# Reading a nanobody interface against a microcompartment protein

The target is a bacterial microcompartment domain-containing protein from Clostridia. Its site spans several strands and a neighbouring helix, and mixes hydrophobic side chains with polar and charged ones.

Target sequence: MSYGAYGLVEVLGEANAVLVTDRMLKAADVEYVTQDTKCGGHALIFIGGSISAVTAAVESVKENPPCKVFQSAVISNPSQEMTDIVEMFRNR

Starting nanobody sequence: EVQLVESGGGLVQPGRSLTLSCAASGFTVSDKVLGWYRQAPGKQRELVAAIGSWVAVYADSVKGRFTISRDNAKNSIYLQMNSLRPEDTALYYCAAFDLDREVFYWGQGTQVTVSS

Co-folded model of the target and the binder:
């Protein structure tokens, strides 16, 4: 039901969102959860998995970025409230 | 520094409407994920509605009755509650997720009571 961590990566445009998502899915045992389209055409991509897997996936696009990464984060042991809001967006 | 202040709660009859407001200070709402949660006596707090940059999402129990919206000029979000039912009675909280600080901010809540 819940992940050990969420990974968040922000990029510009849908093509870059697909590119970084593919890289992260290939780099570690993580799944695509959802994304939010921000003002200016930025996409904020959410991935989920174990803390170690999510960390490895996010680091894979930070250390050798296939495109500009505007921001990234690993949120370990997400609260139930955070999980609820992310899952509500996922199932929209 | 960050503050969320809810208002608009009250006592209303079933079937009536009510609008909740949440004024934010210390950050801008335009780029954030914000939501409304509610907690009825003896129950766990539940997510009612949330709004991201372009998309609003809702709990199944309120779909078609409640609408969340954002007014960037007033740095505020709103919850329009129509067709209110007694089971909507709860303390309603505004919440914001601050990605930079990786923390949720909460208001103190506004009481909504729906009774005949």
């Amino acid at each position: 039901m819940s992940y050990g961590a969420y990974g968040l990566v922000e990029v510009l445009g849908e093509a870059n969102a697909v590119l970084v998502t593919d890289r992260m899915l290939k780099a570690a045992d993580v799944e695509y959860v959802t994304q939010d389209t921000k003002c200016g055409g930025h996409a904020l991509i959410f991935i989920g998995g174990s803390i170690s897997a999510v960390t490895a996936a996010v680091e894979s696009v930070k250390e050798n970025p296939p495109c500009k990464v505007f921001q990234s984060a690993v949120i370990s042991n997400p609260s139930q409230e955070m999980t609820d809001i992310v899952e509500m967006f996922r199932n929209r | 520094e960050v503050q969320l202040v809810e208002s608009g709660g009250g006592l209303v009859q079933p079937g009536r409407s009510l609008t909740l407001s949440c004024a934010a200070s210390g950050f801008t709402v335009s780029d954030k994920v914000l939501g409304w949660y509610r907690q009825a006596p003896g129950k766990q707090r539940e997510l009612v509605a949330a709004i991201g940059s372009w998309v609003a999402v809702y709990a199944d129990s309120v779909k078609g009755r409640f609408t969340i919206s954002r007014d960037n000029a007033k740095n505020s979000i709103y919850l329009q509650m129509n067709s209110l039912r007694p089971e909507d009675t709860a303390l309603y909280y505004c919440a914001a997720f601050d990605l930079d600080r990786e923390v949720f901010y909460w208001g103190q809540g506004t009481q909504v009571t729906v009774s005949s």

All structures and effects on binding described here come from computation, not experiment. Each variant makes one or two swaps in the working design, the best binder so far, and is compared with it. Residues are numbered sequentially along each chain, not by an antibody scheme.

## 1. Position 50

What does swapping alanine 50 to leucine in the binder's CDR2 loop do?

Prediction: Binding is reduced. Ala50 rests against Ile85 and Phe89 on the target helix. The leucine variant cannot be placed reliably on the target, perhaps because the larger side chain has too little room. Alanine stays.

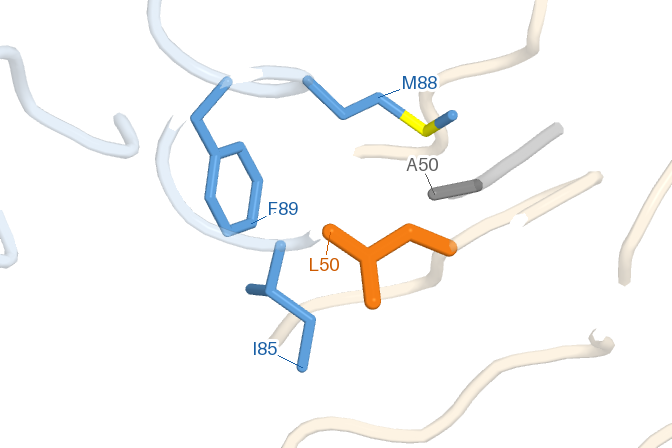
Alanine 50 to leucine, with the old side chain gray, the new one orange, and target Ile85, Met88 and Phe89 blue. In every panel, a dashed line is a polar contact in that particular model; some don't hold up in repeat predictions, and the text doesn't count them.

## 2. Positions 53 and 97

How does the binder fare with serine 53 to histidine in CDR2 and phenylalanine 97 to arginine in CDR3?

Prediction: The pair greatly reduces predicted binding and is dropped. Ser53 lies against target Lys38, and Phe97 against target Ile75 and Met82. The variant gives no dependable bound structure. Putting a charge on that hydrophobic patch is a plausible cause, though histidine may share the blame.

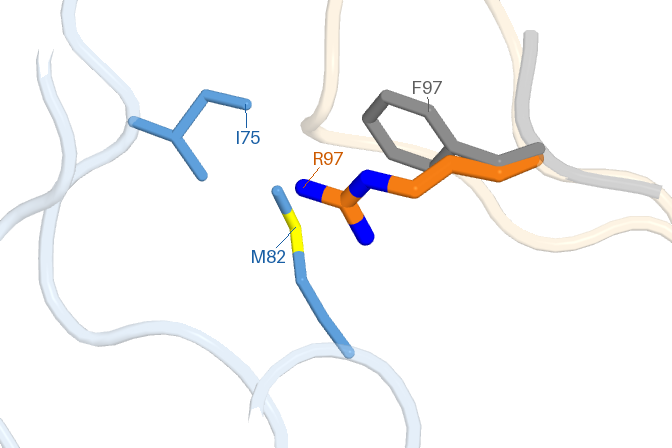
Phenylalanine 97 to arginine near target Ile75 and Met82, with the variant laid onto the earlier design's pose.

## 3. Position 99

What follows from leucine 99 to tyrosine in CDR3?

Prediction: Binding is essentially unchanged. Leucine touches target Leu8 and Gln71, while tyrosine keeps Leu8 and trades Gln71 for Leu44. The strand surface seems to accept a ring without rewarding it, and the working design keeps leucine.

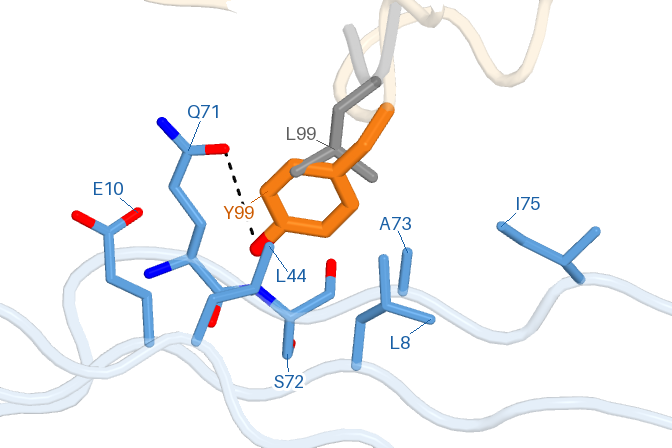
Leucine 99 to tyrosine among target residues including Leu8, Leu44 and Gln71.

## 4. Position 100

Does removing a CDR3 charge, by swapping aspartate 100 to asparagine, matter?

Prediction: Binding stays about the same. Either side chain only grazes target Gln71, which suggests that the charge does little at the interface. Aspartate remains.

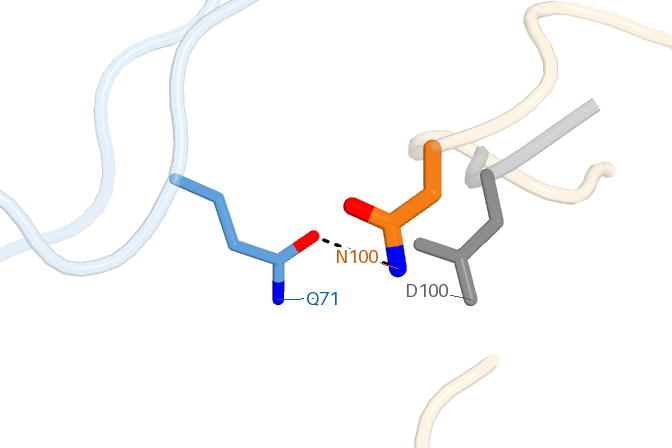
Aspartate 100 to asparagine beside target Gln71.

## 5. Positions 100 and 104

What if aspartate 100 to asparagine comes with phenylalanine 104 to leucine, also in CDR3?

Prediction: The swaps leave predicted binding about level, and neither is kept. Asn100 still only brushes target Gln71. Leu104 preserves phenylalanine's contact with target Met82 and adds Glu81, while binder Phe97 reaches target Phe46. A smaller hydrophobic residue appears adequate in this setting.

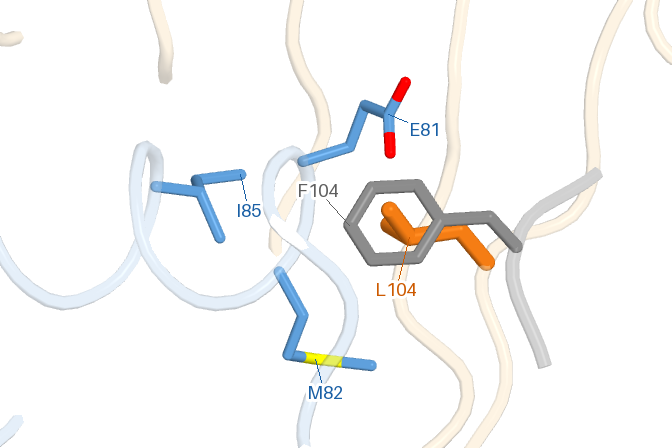
Phenylalanine 104 to leucine with target Glu81, Met82 and Ile85.

## 6. Position 99

How does leucine 99 to isoleucine, which moves the side chain's branch point, compare?

Prediction: There is no real change in binding. Isoleucine retains the contacts with target Leu8 and Gln71 and also meets Ala73, so an added contact need not bring a gain. Leucine stays.

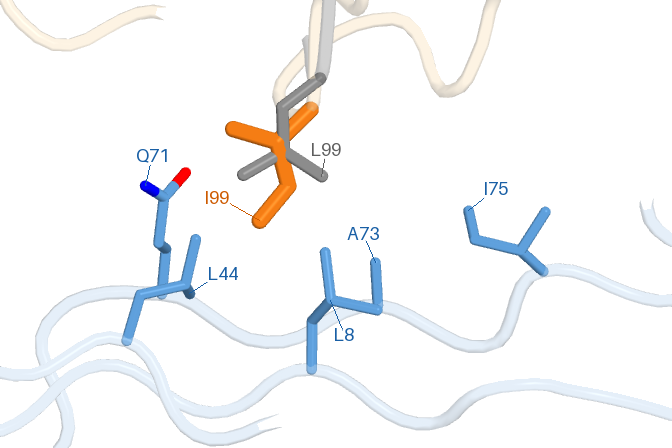
Leucine 99 to isoleucine near target Leu8, Gln71 and Ala73.

## 7. Position 52

What happens on swapping glycine 52 to methionine in CDR2?

Prediction: Binding is improved. Glycine has no side chain and scarcely reaches target Asp36 and Phe89. Methionine settles against target Phe46 and Phe89, probably filling hydrophobic space left open between the strands and the helix. Met52 enters the working design.

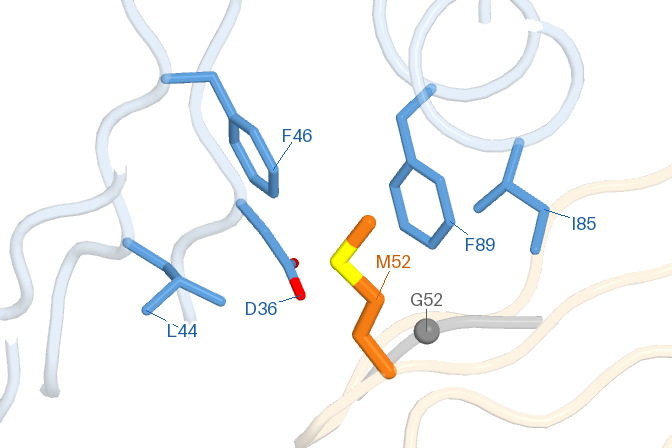
Glycine 52 to methionine among target residues including Asp36, Phe46 and Phe89.

## 8. Positions 102 and 104

What is the effect of glutamate 102 to tyrosine together with phenylalanine 104 to leucine in CDR3?

Prediction: Binding is reduced, and both swaps are set aside. Glu102 only skims target Val74 and Ile75, whereas tyrosine lies against Ala73 and Ile75. However, Phe104 covers target Glu81, Met82 and Ile85 in the working design, and leucine hardly reaches even Glu81.

Binder Arg45 also loses its salt bridge to target Glu81, and binder Val55 and Phe97 part from target Phe89 and Ile75, respectively. Leu104 is tolerated in variant 5, so the cost may arise from tyrosine, the pairing or the changed background.

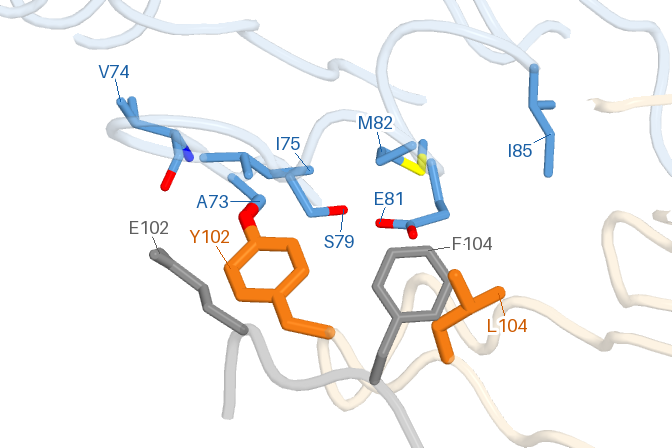
Glutamate 102 to tyrosine and phenylalanine 104 to leucine near target Ala73, Ile75, Glu81, Met82 and Ile85.

## 9. Position 99

Does shortening leucine 99 to valine make a difference?

Prediction: Binding holds roughly steady. Valine keeps leucine's contact with target Leu8 and also touches Gln71. Covering Leu8 seems to matter more than the exact shape that covers it. The working design stays as it is.

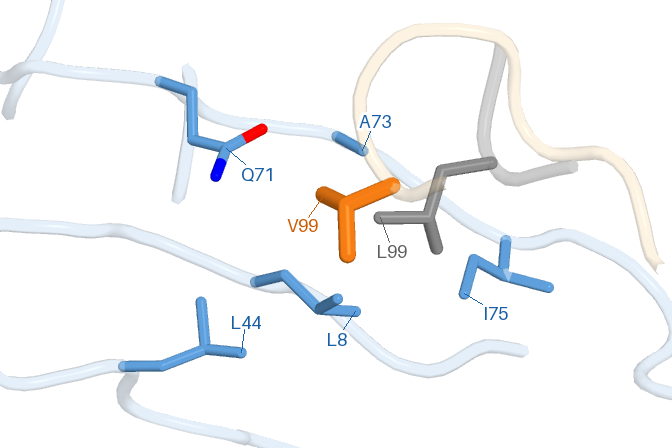
Leucine 99 to valine with target residues including Leu8 and Gln71.

## 10. Position 50

How does the design respond to alanine 50 to tyrosine?

Prediction: Binding is sharply reduced, so alanine is retained. Ala50 sits against target Ile85, and no trustworthy complex emerges with tyrosine. Together with the leucine result, this suggests that the helix passes too close to admit a bulky residue.

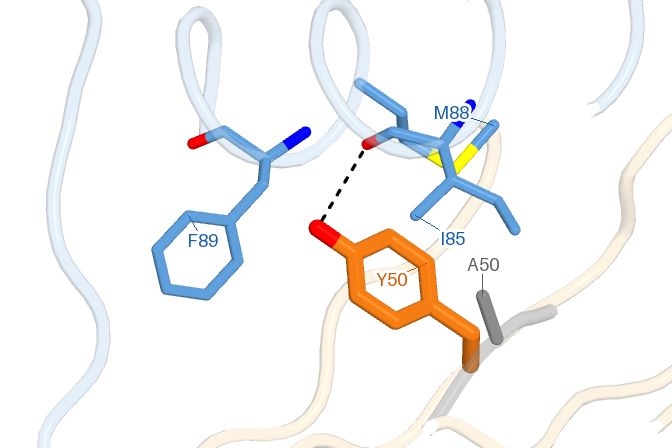
Alanine 50 to tyrosine beside target Ile85, Met88 and Phe89.

## 11. Positions 57 and 104

What comes of valine 57 to phenylalanine in CDR2 plus phenylalanine 104 to threonine in CDR3?

Prediction: This combination reduces predicted binding and is not kept. Val57 meets target Met88, Phe89 and Arg92, and the new ring exchanges Arg92 for Ile85. Small, polar Thr104 makes no lasting contact, giving up target Glu81, Met82 and Ile85.

Nearby, binder Phe97 leaves target Ile75 and gains Glu81 and Ile85, while binder Leu99 reaches target Met82. Lost packing at 104 could explain the result, as could extra bulk at 57.

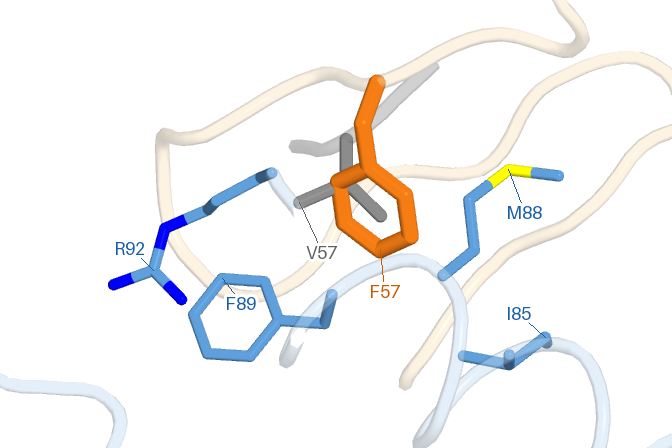
Valine 57 to phenylalanine with target Ile85, Met88, Phe89 and Arg92.

## 12. Position 58

What does tyrosine 58 to valine in CDR2 change?

Prediction: Binding is practically unchanged. Both residues make only glancing contact with target Met88, so the ring appears to contribute little. Binder Val55 picks up target Arg92 without evident benefit, and tyrosine stays.

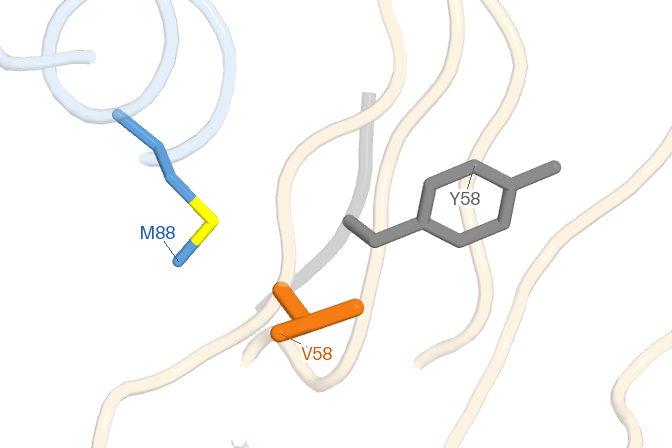
Tyrosine 58 to valine beside target Met88.

## 13. Positions 58 and 99

How do tyrosine 58 to phenylalanine and leucine 99 to lysine perform together?

Prediction: Binding is reduced, and neither swap carries forward. Position 58 remains at the fringe of target Met88. Lys99 forms a hydrogen bond to target Gln71, but abandons leucine's contact with Leu8 and brings its positive charge near target Lys38. Since position 58 tolerates valine, repulsion and lost packing at 99 are the likelier causes.

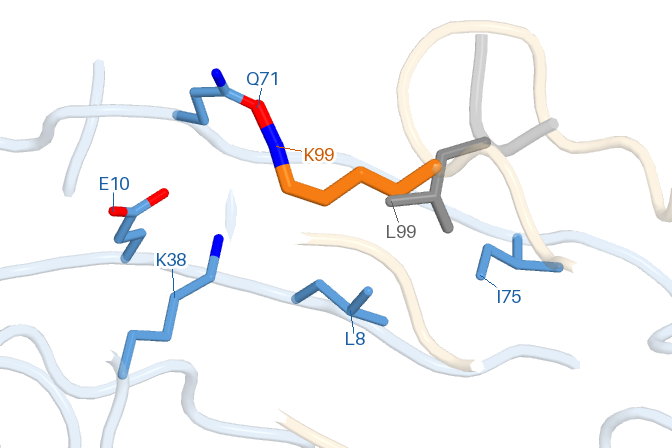
Leucine 99 to lysine near target Leu8, Lys38 and Gln71.

## 14. Position 53

What results from enlarging serine 53 to tryptophan in CDR2?

Prediction: Binding comes out much the same. Serine hardly meets target Asp36, while Trp53 spreads over target Glu10, Lys38 and Leu44 and hydrogen bonds to Asp36 through its own backbone. These contacts do not explain the lack of a gain. Serine remains.

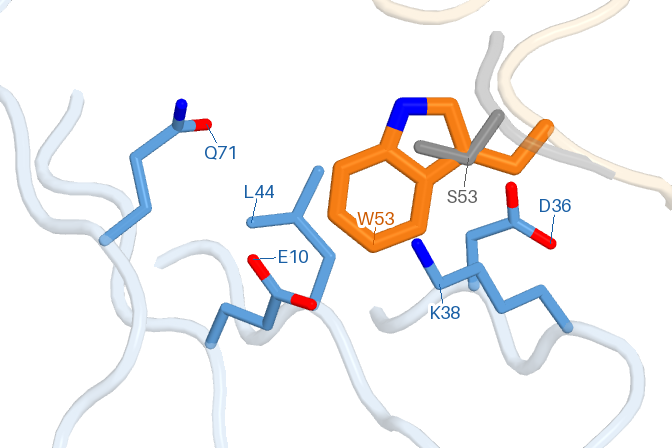
Serine 53 to tryptophan among target residues including Glu10, Asp36, Lys38 and Leu44.

## 15. Position 97

What does adding a hydroxyl, by swapping phenylalanine 97 to tyrosine, do?

Prediction: Binding is greatly improved, and Tyr97 joins the working design. Both rings rest on target Ile75 and Met82. Elsewhere, Val33 in the binder's CDR1 gains target Met82, and binder Met52 moves from target Phe46 to Leu8 and Leu44. The interface may settle into a better fit, but no contact by the hydroxyl itself accounts for so large an effect.

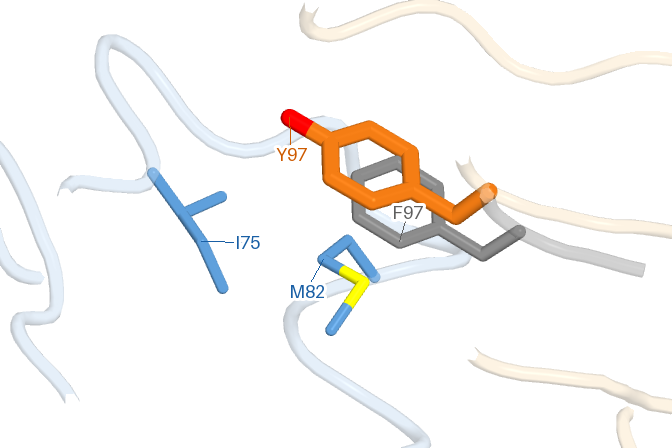
Phenylalanine 97 to tyrosine with target Ile75 and Met82.

## 16. Positions 52 and 57

Where do methionine 52 to tyrosine and valine 57 to alanine take the design?

Prediction: Together they improve predicted binding, and both are adopted. Tyr52 keeps methionine's contacts with target Leu8 and Leu44 and adds Phe89, spanning strands and helix. Ala57 touches target Met88, Phe89 and Arg92, as valine does. Binder Ala50 gains target Phe89, and binder Phe104 gains target Ile85. A broader side chain at 52 and a smaller one at 57 may allow closer seating, though their shares cannot be separated.

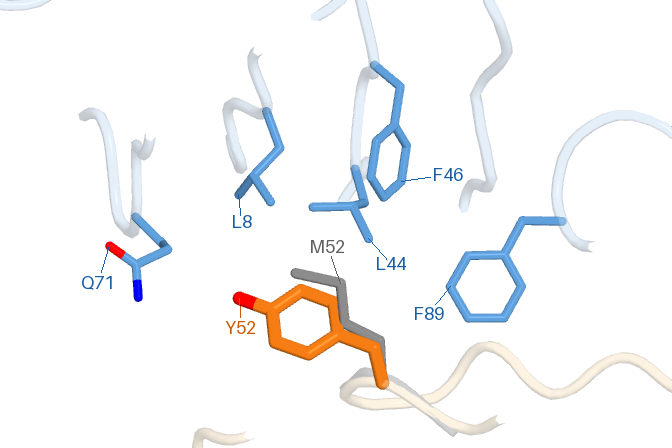
Methionine 52 to tyrosine near target Leu8, Leu44 and Phe89.

## 17. Positions 59 and 97

What about alanine 59 to glycine in CDR2 with tyrosine 97 to methionine in CDR3?

Prediction: A large reduction in binding follows, and the pair is discarded. Position 59 only brushes target Met88 either way. Met97 holds target Met82 but loses Ile75, and binder Glu102 loses hydrogen bonding to target Ser76. Removing the ring is the likelier cause, although glycine could also loosen the backbone.

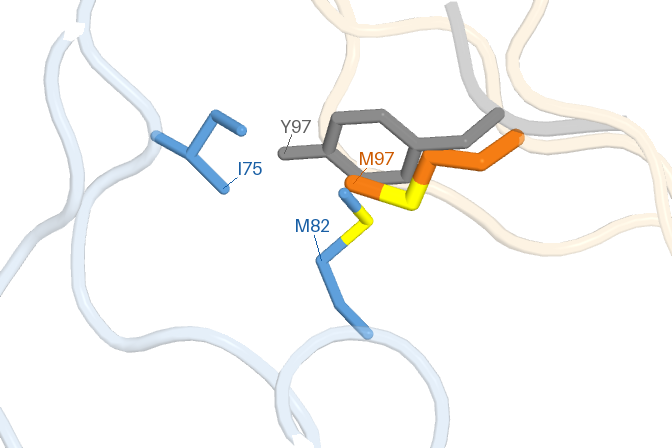
Tyrosine 97 to methionine beside target Ile75 and Met82.

## 18. Positions 57 and 102

How does a variant with alanine 57 to phenylalanine and glutamate 102 to serine compare?

Prediction: Binding is strongly reduced, so the working design stands. Glu102 hydrogen bonds to the backbone and side chain of target Ser76, whereas the shorter serine merely grazes Val74. Phe57 adds target Ile85 to alanine's contacts, yet binder Ala50 and Tyr52 lose target Phe89, and binder Val33 loses target Met82. Crowding at the helix and the missing hydrogen bonds may both contribute.

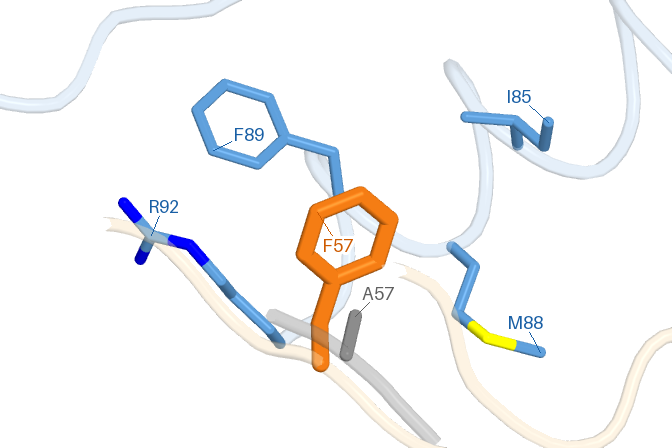
Alanine 57 to phenylalanine with target Ile85, Met88, Phe89 and Arg92.

## 19. Position 52

What happens with tyrosine 52 to valine?

Prediction: Binding is reduced. Valine still meets target Leu44 and Phe89 but not Leu8, and a new hydrogen bond from binder Ser53 to target Gln71 does not compensate. As with glycine, short reach appears to be a handicap here. Tyrosine stays.

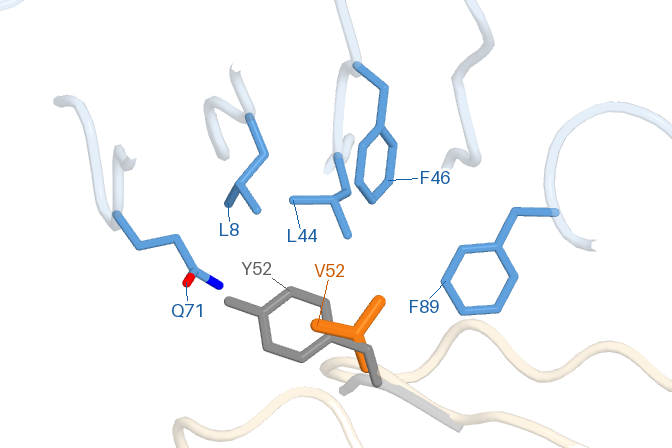
Tyrosine 52 to valine among target residues including Leu8, Leu44 and Phe89.

## The final design

Variant 16 is the best overall, with predicted binding greatly improved over the start. It carries glycine 52 to tyrosine, valine 57 to alanine and phenylalanine 97 to tyrosine.

Final sequence: EVQLVESGGGLVQPGRSLTLSCAASGFTVSDKVLGWYRQAPGKQRELVAAIYSWVAAYADSVKGRFTISRDNAKNSIYLQMNSLRPEDTALYYCAAYDLDREVFYWGQGTQVTVSS

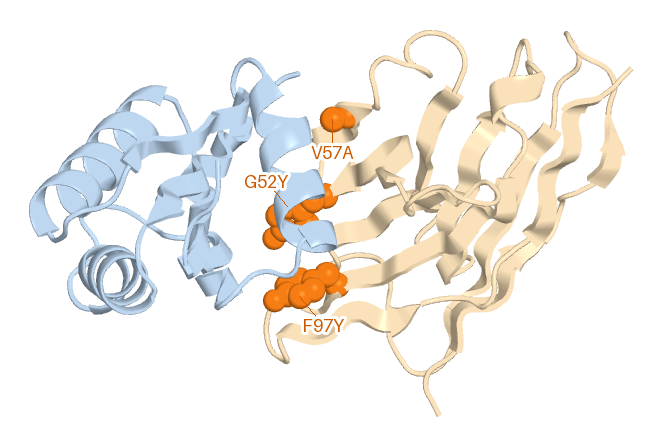
The whole final complex, with the target pale blue, the binder pale orange and side chains that differ from the start as orange spheres.

## What this target wants from a binder

The predictions favor aromatic residues at two hydrophobic spots: binder Tyr97 on target Ile75 and Met82, and binder Tyr52 across target Leu8, Leu44 and Phe89. Against the helix, they favor alanine at binder position 50 and, on evidence from paired swaps, a small residue at 57. Paired swaps also support a sizeable hydrophobic residue at 104 and a glutamate at 102 that can reach target Ser76. Position 99 accepts leucine, isoleucine, valine or tyrosine over target Leu8.

Other parts of the modelled interface are never varied. Binder Tyr37, Arg45 and Trp106 surround target Glu81, binder Val33 and Leu47 lie along the helix, Trp54 covers the strands, and Val55 bridges strand and helix.

The predictions argue against bulk at binder position 50 and, less directly, against a ring at 57, positive charge at 97 or 99, and removing the ring at 97. Single swaps at 53, 58 and 100 bring no computed gain, even when they add contacts. What the predictions favor most is a side chain whose size and chemistry suit the space it faces.